# Shaping a minibinder against a mussel C-type lectin domain

The target is a C-type lectin domain-containing protein from the mussel Mytilus. The binding site combines a helix with a neighboring stretch of loops.

Target sequence: MYKIFLVLSILTTVAEARCHTDWVVWRNTCFLFSTVQETWINAELHCRALHAALLEISDAETNTFVKDHLKSRDGVTNTVYFIGATDIAKEGDWEWNGSKTLLDFTDWGSGQPDHLNHTENCLALQGHTGGFQWHDYPCQGRHRFICAAER

Starting 78-residue minibinder: NERREREIERALEMIDELIDRVFDRLVERMDDGDDDEENRYLAMMIEELYGLKRRIRNDGEFNPLVLPVLEDELERYQ

A model of the two together, with the target as the first chain:
Amino acid sequence: MYKIFLVLSILTTVAEARCHTDWVVWRNTCFLFSTVQETWINAELHCRALHAALLEISDAETNTFVKDHLKSRDGVTNTVYFIGATDIAKEGDWEWNGSKTLLDFTDWGSGQPDHLNHTENCLALQGHTGGFQWHDYPCQGRHRFICAAER
Amino acid sequence: NERREREIERALEMIDELIDRVFDRLVERMDDGDDDEENRYLAMMIEELYGLKRRIRNDGEFNPLVLPVLEDELERYQ
């Protein structure tokens, strides 16, 4: 008799998708802020191995949450985090890798993207005195990264 | 011309799909506990596919003989 209530309670809890241990929950999304550093492609692979993808930021509210979380986590530092956009395929045409859509919302830092040497084709969040802003970075550099999964 | 542009668009779509399929295969192998030469080959293939996409879109270097190669690879990674 009481076992059916316990089973239903457990099933209800399991049916609500929860984020993995050490992931951050915000609205309908789970976020992993990595402590390891990888090239952009290996960062994407890492996220996919966890059934996620590199973060795509399509609105100001998500961007603010991410930047505030990074500031609380790392303080005001020059830390760099890859997210899921590149202009690898066409210089200057920035696309979210997972959705294959051109960037609409952006938060480029002053003078960014600067396309120095035409080899900075990956999007990253970089810490500055004013907080984190969007910069272009070499895809072969090794940096931290942010994974996201919808529950 | 329109034919060439259609071939380029088809190639780019096949490259995008193939990248996703190779990522999925690599994740599947890692989940199975594989850590071997095939995994390194698949990782290299992903980088080459991004490079091919850039050569086509950015550099204007399209060879239509790439199409049957992409078709064969897509079938291999169903």

The target's helix presents I41, E44, L45, R48 and A49, while its loops supply I88, A89, K90 and the acidic E91, D93 and E95. Binder helix 1 lies mainly against the target helix, and binder helix 2 reaches across to the loops.

All structures and binding effects described here come from calculation rather than experiment. Each trial mutates the binder and is compared with the working design, the best version up to that point.

## Trial 1: F23Q

F23Q brings a large predicted loss. In binder helix 1, F23 rests against the target's L45 and the side chains of E44 and R48. With glutamine, the binder has no reliable modelled placement. A polar amide probably cannot replace the broad nonpolar surface of the ring.

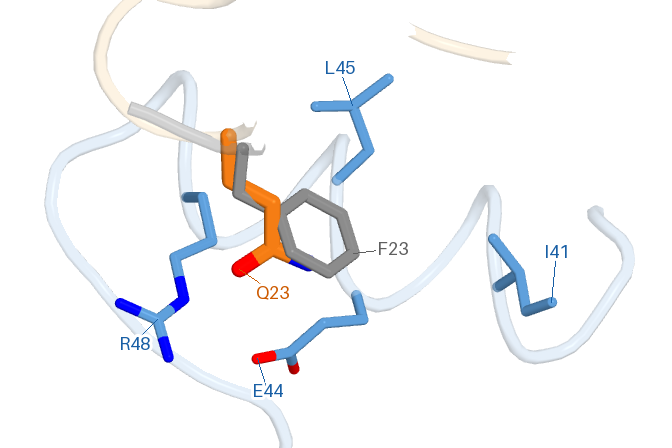
F23Q beside target I41, E44, L45 and R48, with the old side chain gray, the new one orange and target residues blue. In every panel, a dashed line is a polar contact in that particular model; the text counts only contacts that most of the models share.

## Trial 2: V27Y and E47T

Together, V27Y and E47T are strongly disfavored by the calculation. V27 in binder helix 1 touches target R48 and A49, and E47 in helix 2 touches target I41. The variant cannot be positioned with confidence. Tyrosine may be too bulky for its place, but either mutation could be responsible.

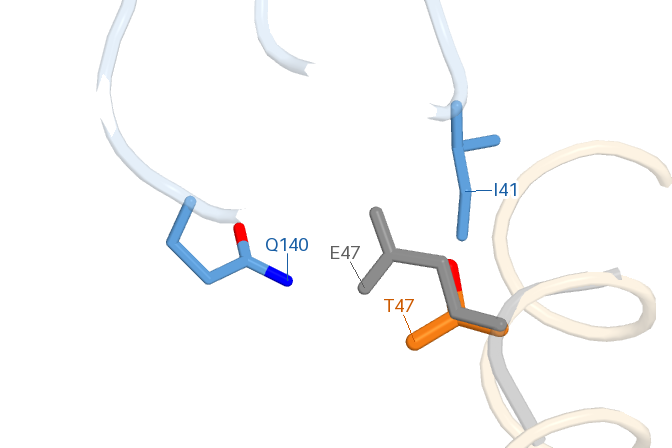
E47T, overlaid on the earlier design's pose, with target I41 and Q140.

## Trial 3: K53R

The predicted effect of K53R is strongly negative. K53, in binder helix 2, leans on target A89, and the arginine variant yields no dependable complex. The positive charge is preserved, which suggests that side-chain shape matters here.

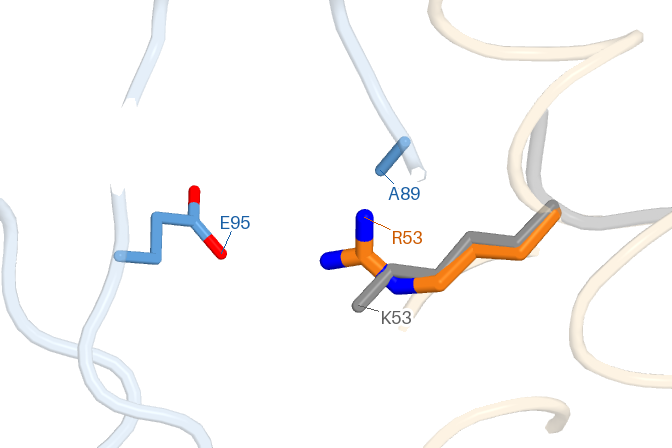
K53R, overlaid on the earlier design's pose, with target A89 and E95.

## Trial 4: R57Y

R57Y produces a large predicted loss. Near the end of binder helix 2, R57 lies against target A89 and forms salt bridges with D93 and E95. Tyrosine leaves the binding geometry uncertain, plausibly because a neutral ring cannot supply the charge that complements these carboxylates.

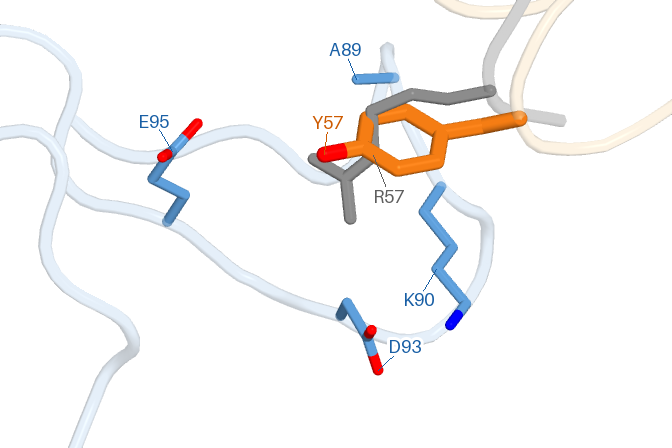
R57Y with target A89, K90, D93 and E95.

## Trial 5: R10Q and V27A

R10Q with V27A gives a predicted gain, and both enter the working design. Binder position 10, in helix 1, makes no lasting contact before or after. A27 keeps valine's contact with target R48 but, in this model, not A49.

Elsewhere, binder D20 gains a backbone hydrogen bond with target R48, while binder D16 comes near the like-charged target E95. Binder R54 and N58 lose hydrogen bonds to the backbone of target D87 and A89, respectively, and R57 loses its salt bridge to target E95. Alanine may let the helices settle more comfortably, although its contribution cannot be separated from that of R10Q.

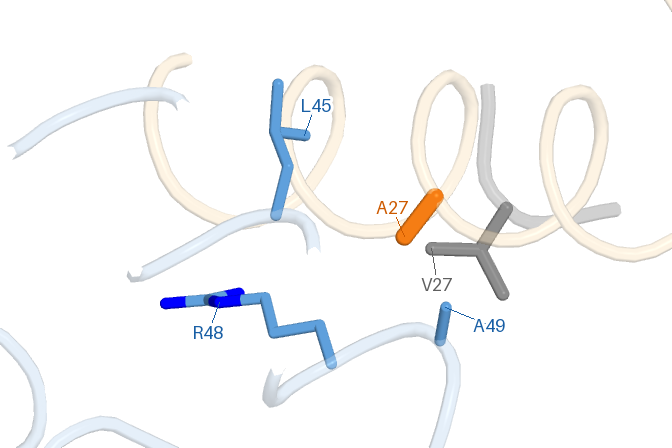
V27A with target L45, R48 and A49.

## Trial 6: R54I

The calculation strongly disfavors R54I. From binder helix 2, R54 hydrogen-bonds to the backbone of target I88, touches I88 and A89, and pairs with E91. No trustworthy arrangement emerges with isoleucine, whose short, nonpolar side chain can provide neither the hydrogen bond nor the salt bridge.

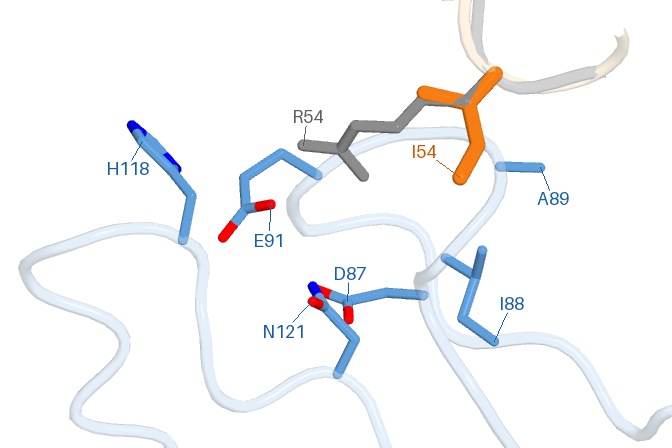
R54I, overlaid on the earlier design's pose, with target D87, I88, A89, E91, H118 and N121.

## Trial 7: Y50F

Y50F has a positive predicted effect and is carried forward. In binder helix 2, Y50 touches target I88 and hydrogen-bonds to N97. Phenylalanine gives up that bond, keeps I88 and adds contact with target W40. Removing the hydroxyl probably lets the ring fit better between these hydrophobic neighbors. A hydrogen bond is not automatically an asset, since its partners must first shed water.

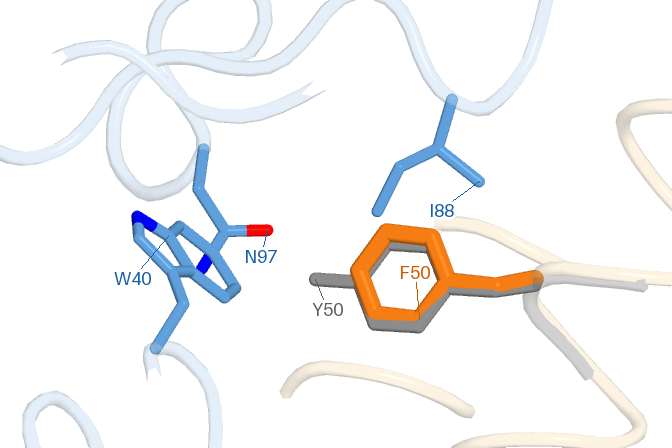
Y50F with target W40, I88 and N97.

## Trial 8: A43Y and N58Q

The pair A43Y and N58Q is favored by the calculation and joins the working design. A43, in binder helix 2, has no persistent contact, whereas Y43 reaches target I41 and L45. Like asparagine, Q58 touches target K90 and hydrogen-bonds to the E91 backbone. Binder R54 loses its packing against target I88. Covering more hydrophobic surface is a plausible source of the predicted gain, but neither mutation is tested alone.

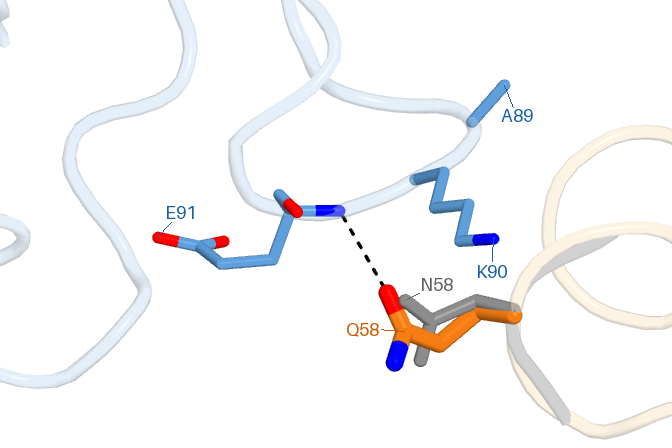
N58Q with target A89, K90 and E91.

## Trial 9: K53R

In the current working design, K53R gives a predicted loss. Binder K53 by now both touches target A89 and forms a salt bridge with E95, and arginine does the same. Binder D16 even moves away from target E95. The contacts therefore do not explain the result, though lysine is preferred in both backgrounds.

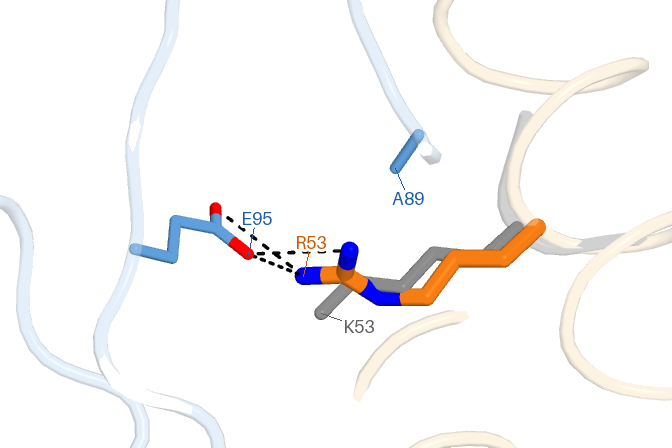
K53R with target A89 and E95.

## Trial 10: D31E and F50G

The predicted effect of D31E with F50G is negative. At the end of binder helix 1, D31 grazes target A49, while E31 hydrogen-bonds to target H51. G50 loses the ring's contact with target W40 and scarcely reaches I88. Binder A27, which has come to touch target A49, also loses that contact. The new hydrogen bond probably cannot offset the missing ring, and glycine tends to destabilize helices.

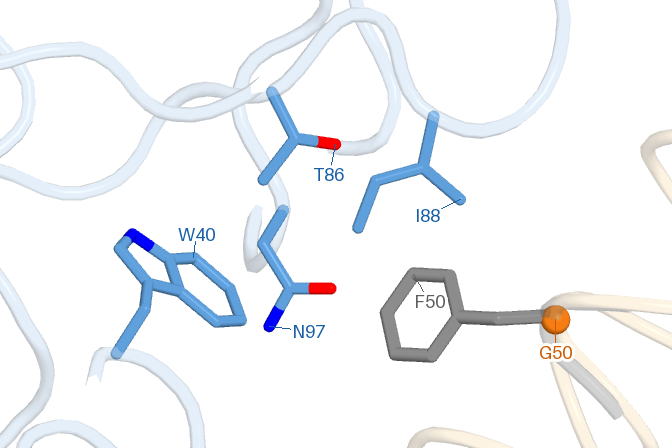
F50G with target W40, T86, I88 and N97.

## Trial 11: A27E

A27E leads to a large predicted loss. Binder E27 touches target R48 and A49, as alanine does, but forms no salt bridge with the arginine. Binder M30 loses target L45, while binder E47 gains a hydrogen bond to target Q140 and R54 regains contact with target I88. A longer, charged side chain probably disturbs the close fit between the helices.

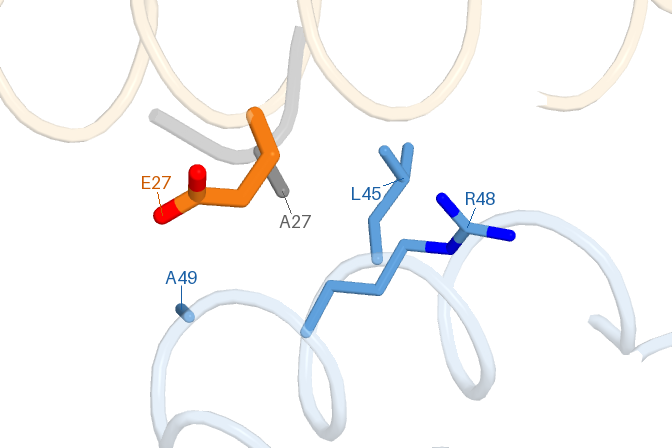
A27E with target L45, R48 and A49.

## Trial 12: L26F and I46L

L26F combined with I46L is heavily disfavored by the calculation. Position 26, in binder helix 1, still touches target L45, and position 46, in helix 2, still only brushes target I41. Binder R54 regains target I88, but binder F23 loses target I41 and Y43 loses target L45. The larger residue at 26 may crowd neighboring rings, though I46L could also contribute.

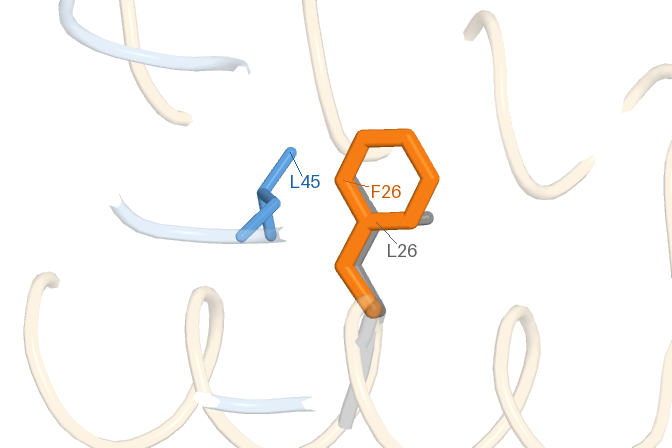
L26F with target L45.

## Trial 13: L26F and R54K

Pairing L26F with R54K results in a predicted loss. Binder F26 keeps target L45, and binder Y43 again loses it. K54 retains arginine's contact with target A89 but lacks the hydrogen bond to the I88 backbone, suggesting that charge alone does not reproduce arginine's role. Either change may account for the outcome.

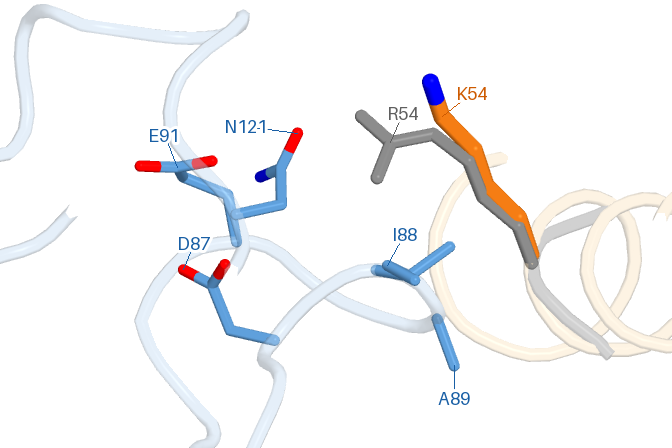
R54K with target D87, I88, A89, E91 and N121.

## Trial 14: F23D and Q58I

F23D and Q58I have a strongly negative predicted effect, and the calculation finds no convincing placement. Binder F23 spans target I41, E44, L45 and R48; aspartate would put a charge near both nonpolar surface and the acidic E44. Isoleucine cannot make binder Q58's side-chain hydrogen bond to target E91. Both changes are plausible liabilities.

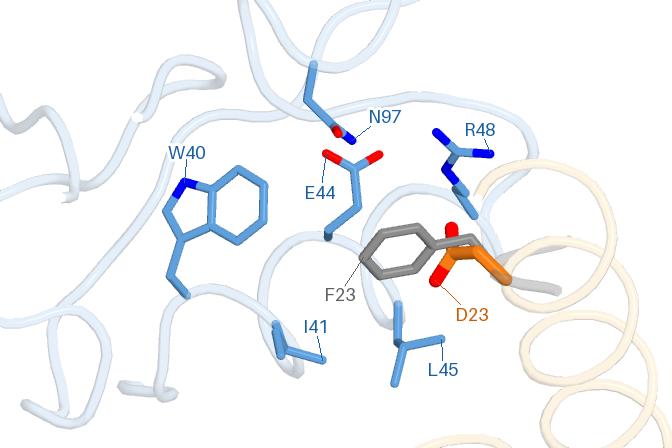
F23D, overlaid on the earlier design's pose, with target W40, I41, E44, L45, R48 and N97.

## Trial 15: A27V and Q58Y

A large predicted loss follows A27V with Q58Y. The restored binder V27 touches target R48 and A49, but binder D20 loses its backbone hydrogen bond with R48, and M30 loses target L45. Y58 keeps target K90 without bonding to E91, and binder R57 loses K90. This fits a preference for alanine at 27, although Q58Y prevents a clean comparison.

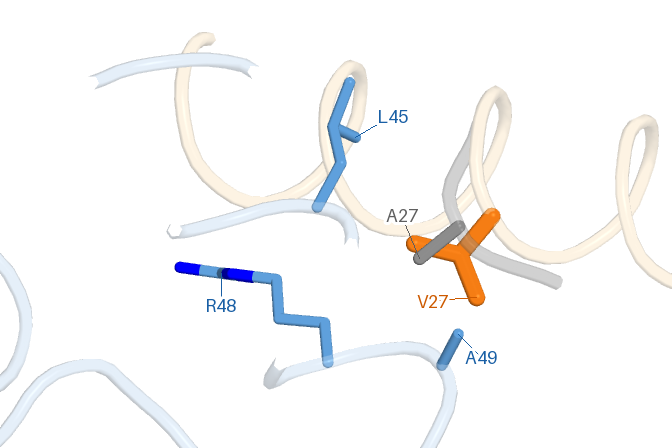
A27V with target L45, R48 and A49.

## Trial 16: L26F and Q58M

The calculation strongly disfavors L26F with Q58M. Binder M58 lies against target K90 and E91 but lacks glutamine's hydrogen bond, and binder E47 gains one to target Q140. F26 touches target L45, while binder Y43 loses it, as in every L26F variant. The recurrence suggests that the two rings compete for space.

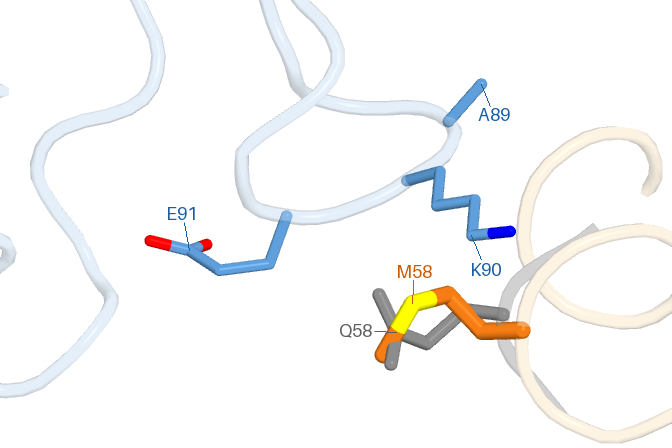
Q58M with target A89, K90 and E91.

## Trial 17: Y43Q and R57A

Y43Q together with R57A is disfavored by the calculation. Binder Q43 trades contact with target I41 and L45 for a hydrogen bond to N42. Binder R57, by now touching target A89 and K90 and pairing with both D93 and E95, becomes an alanine that only skims A89 and K90. Binder A27 also loses target A49. One added polar contact seems poor compensation for the lost packing and salt bridges.

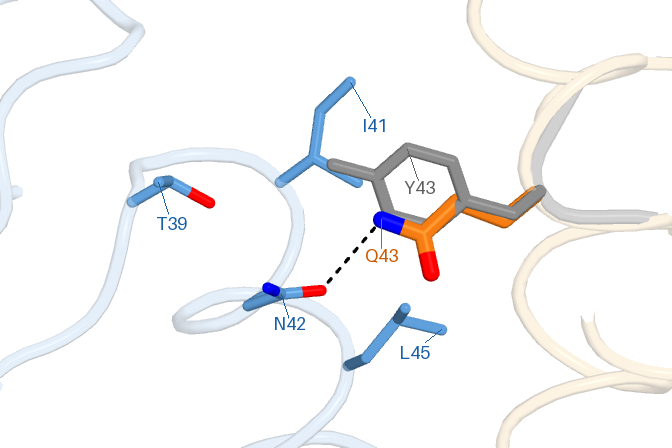
Y43Q with target T39, I41, N42 and L45.

## Trial 18: E47R and R54E

The charge reversals E47R and R54E cause a large predicted loss, with no reliably modelled complex. Binder E47 only lightly contacts target I41 and Q140, whereas R54 bonds to the target I88 backbone and touches A89. Glutamate at 54 cannot donate that bond and may be repelled by target E91, making it the likelier, though unproven, cause.

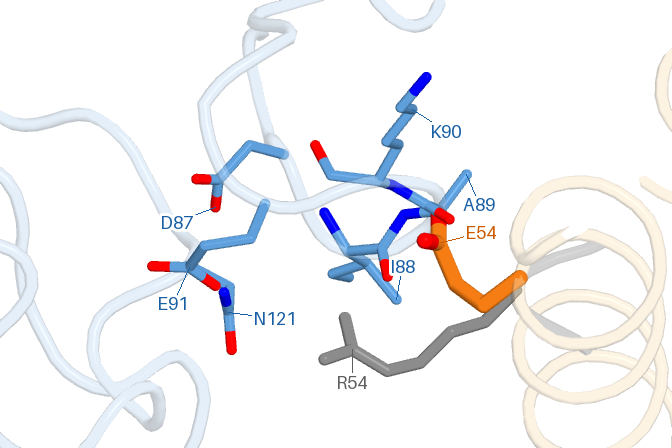
R54E, overlaid on the earlier design's pose, with target D87, I88, A89, K90, E91 and N121.

## Trial 19: F23M and R57E

For F23M with R57E, the predicted effect is strongly negative. Binder M23 keeps target E44, L45 and R48 but misses I41. E57 retains only target A89, losing K90 and the salt bridges to D93 and E95. The binder settles differently, with F50 losing target W40 and Q58 losing target K90. Repulsion by the acidic loop is a likely contributor, alongside the missing ring.

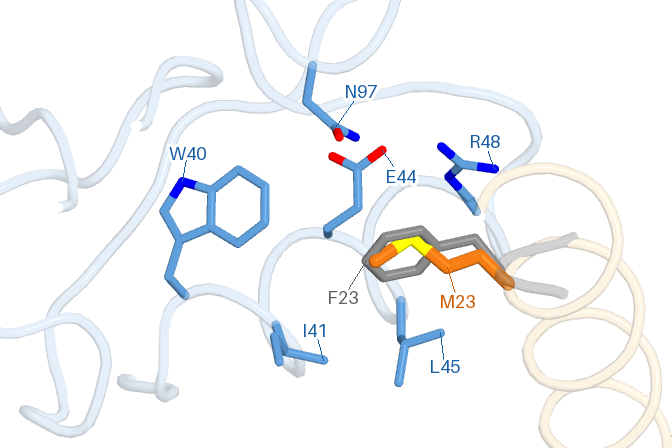
F23M with target W40, I41, E44, L45, R48 and N97.

## The final design

The best design is the one from trial 8, carrying R10Q, V27A, A43Y, Y50F and N58Q. It shows a large predicted gain over the start, and its interface is modelled with confidence.

Final sequence: NERREREIEQALEMIDELIDRVFDRLAERMDDGDDDEENRYLYMMIEELFGLKRRIRQDGEFNPLVLPVLEDELERYQ

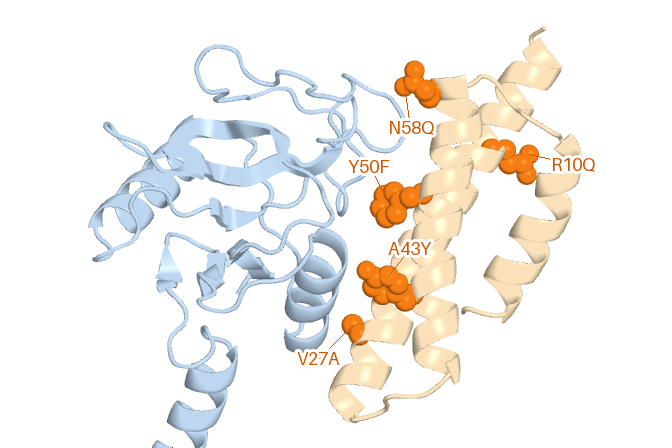
The final complex, with the target pale blue, the binder pale orange and side chains that differ from the start as orange spheres.

## What this target wants from a binder

Against the target helix, the predictions favor closely fitted hydrophobic side chains. Binder F23 covers target I41, E44, L45 and R48, with binder L26, M30 and Y43 gathered around L45. Small alanine suits binder position 27, opposite target R48 and A49, while binder D20 and D24 form salt bridges with R48. At binder position 50, phenylalanine is preferred to tyrosine beside target W40 and I88.

Along the target loops, the predictions favor positive charges and hydrogen-bond donors. Binder K53 pairs with target E95, and R57 with D93 and E95. Binder R54 and Q58 bond to the backbone of target I88 and E91, respectively. Support for Y43, A27 over valine, and Q58 comes only from paired mutations.

The predictions argue against polar residues at binder position 23, larger or charged ones at 27, arginine at 53, and replacing either arginine at 54 or 57. Variants with phenylalanine at 26, glycine at 50 or a hydrophobic residue at 58 are also disfavored, although each includes a second mutation.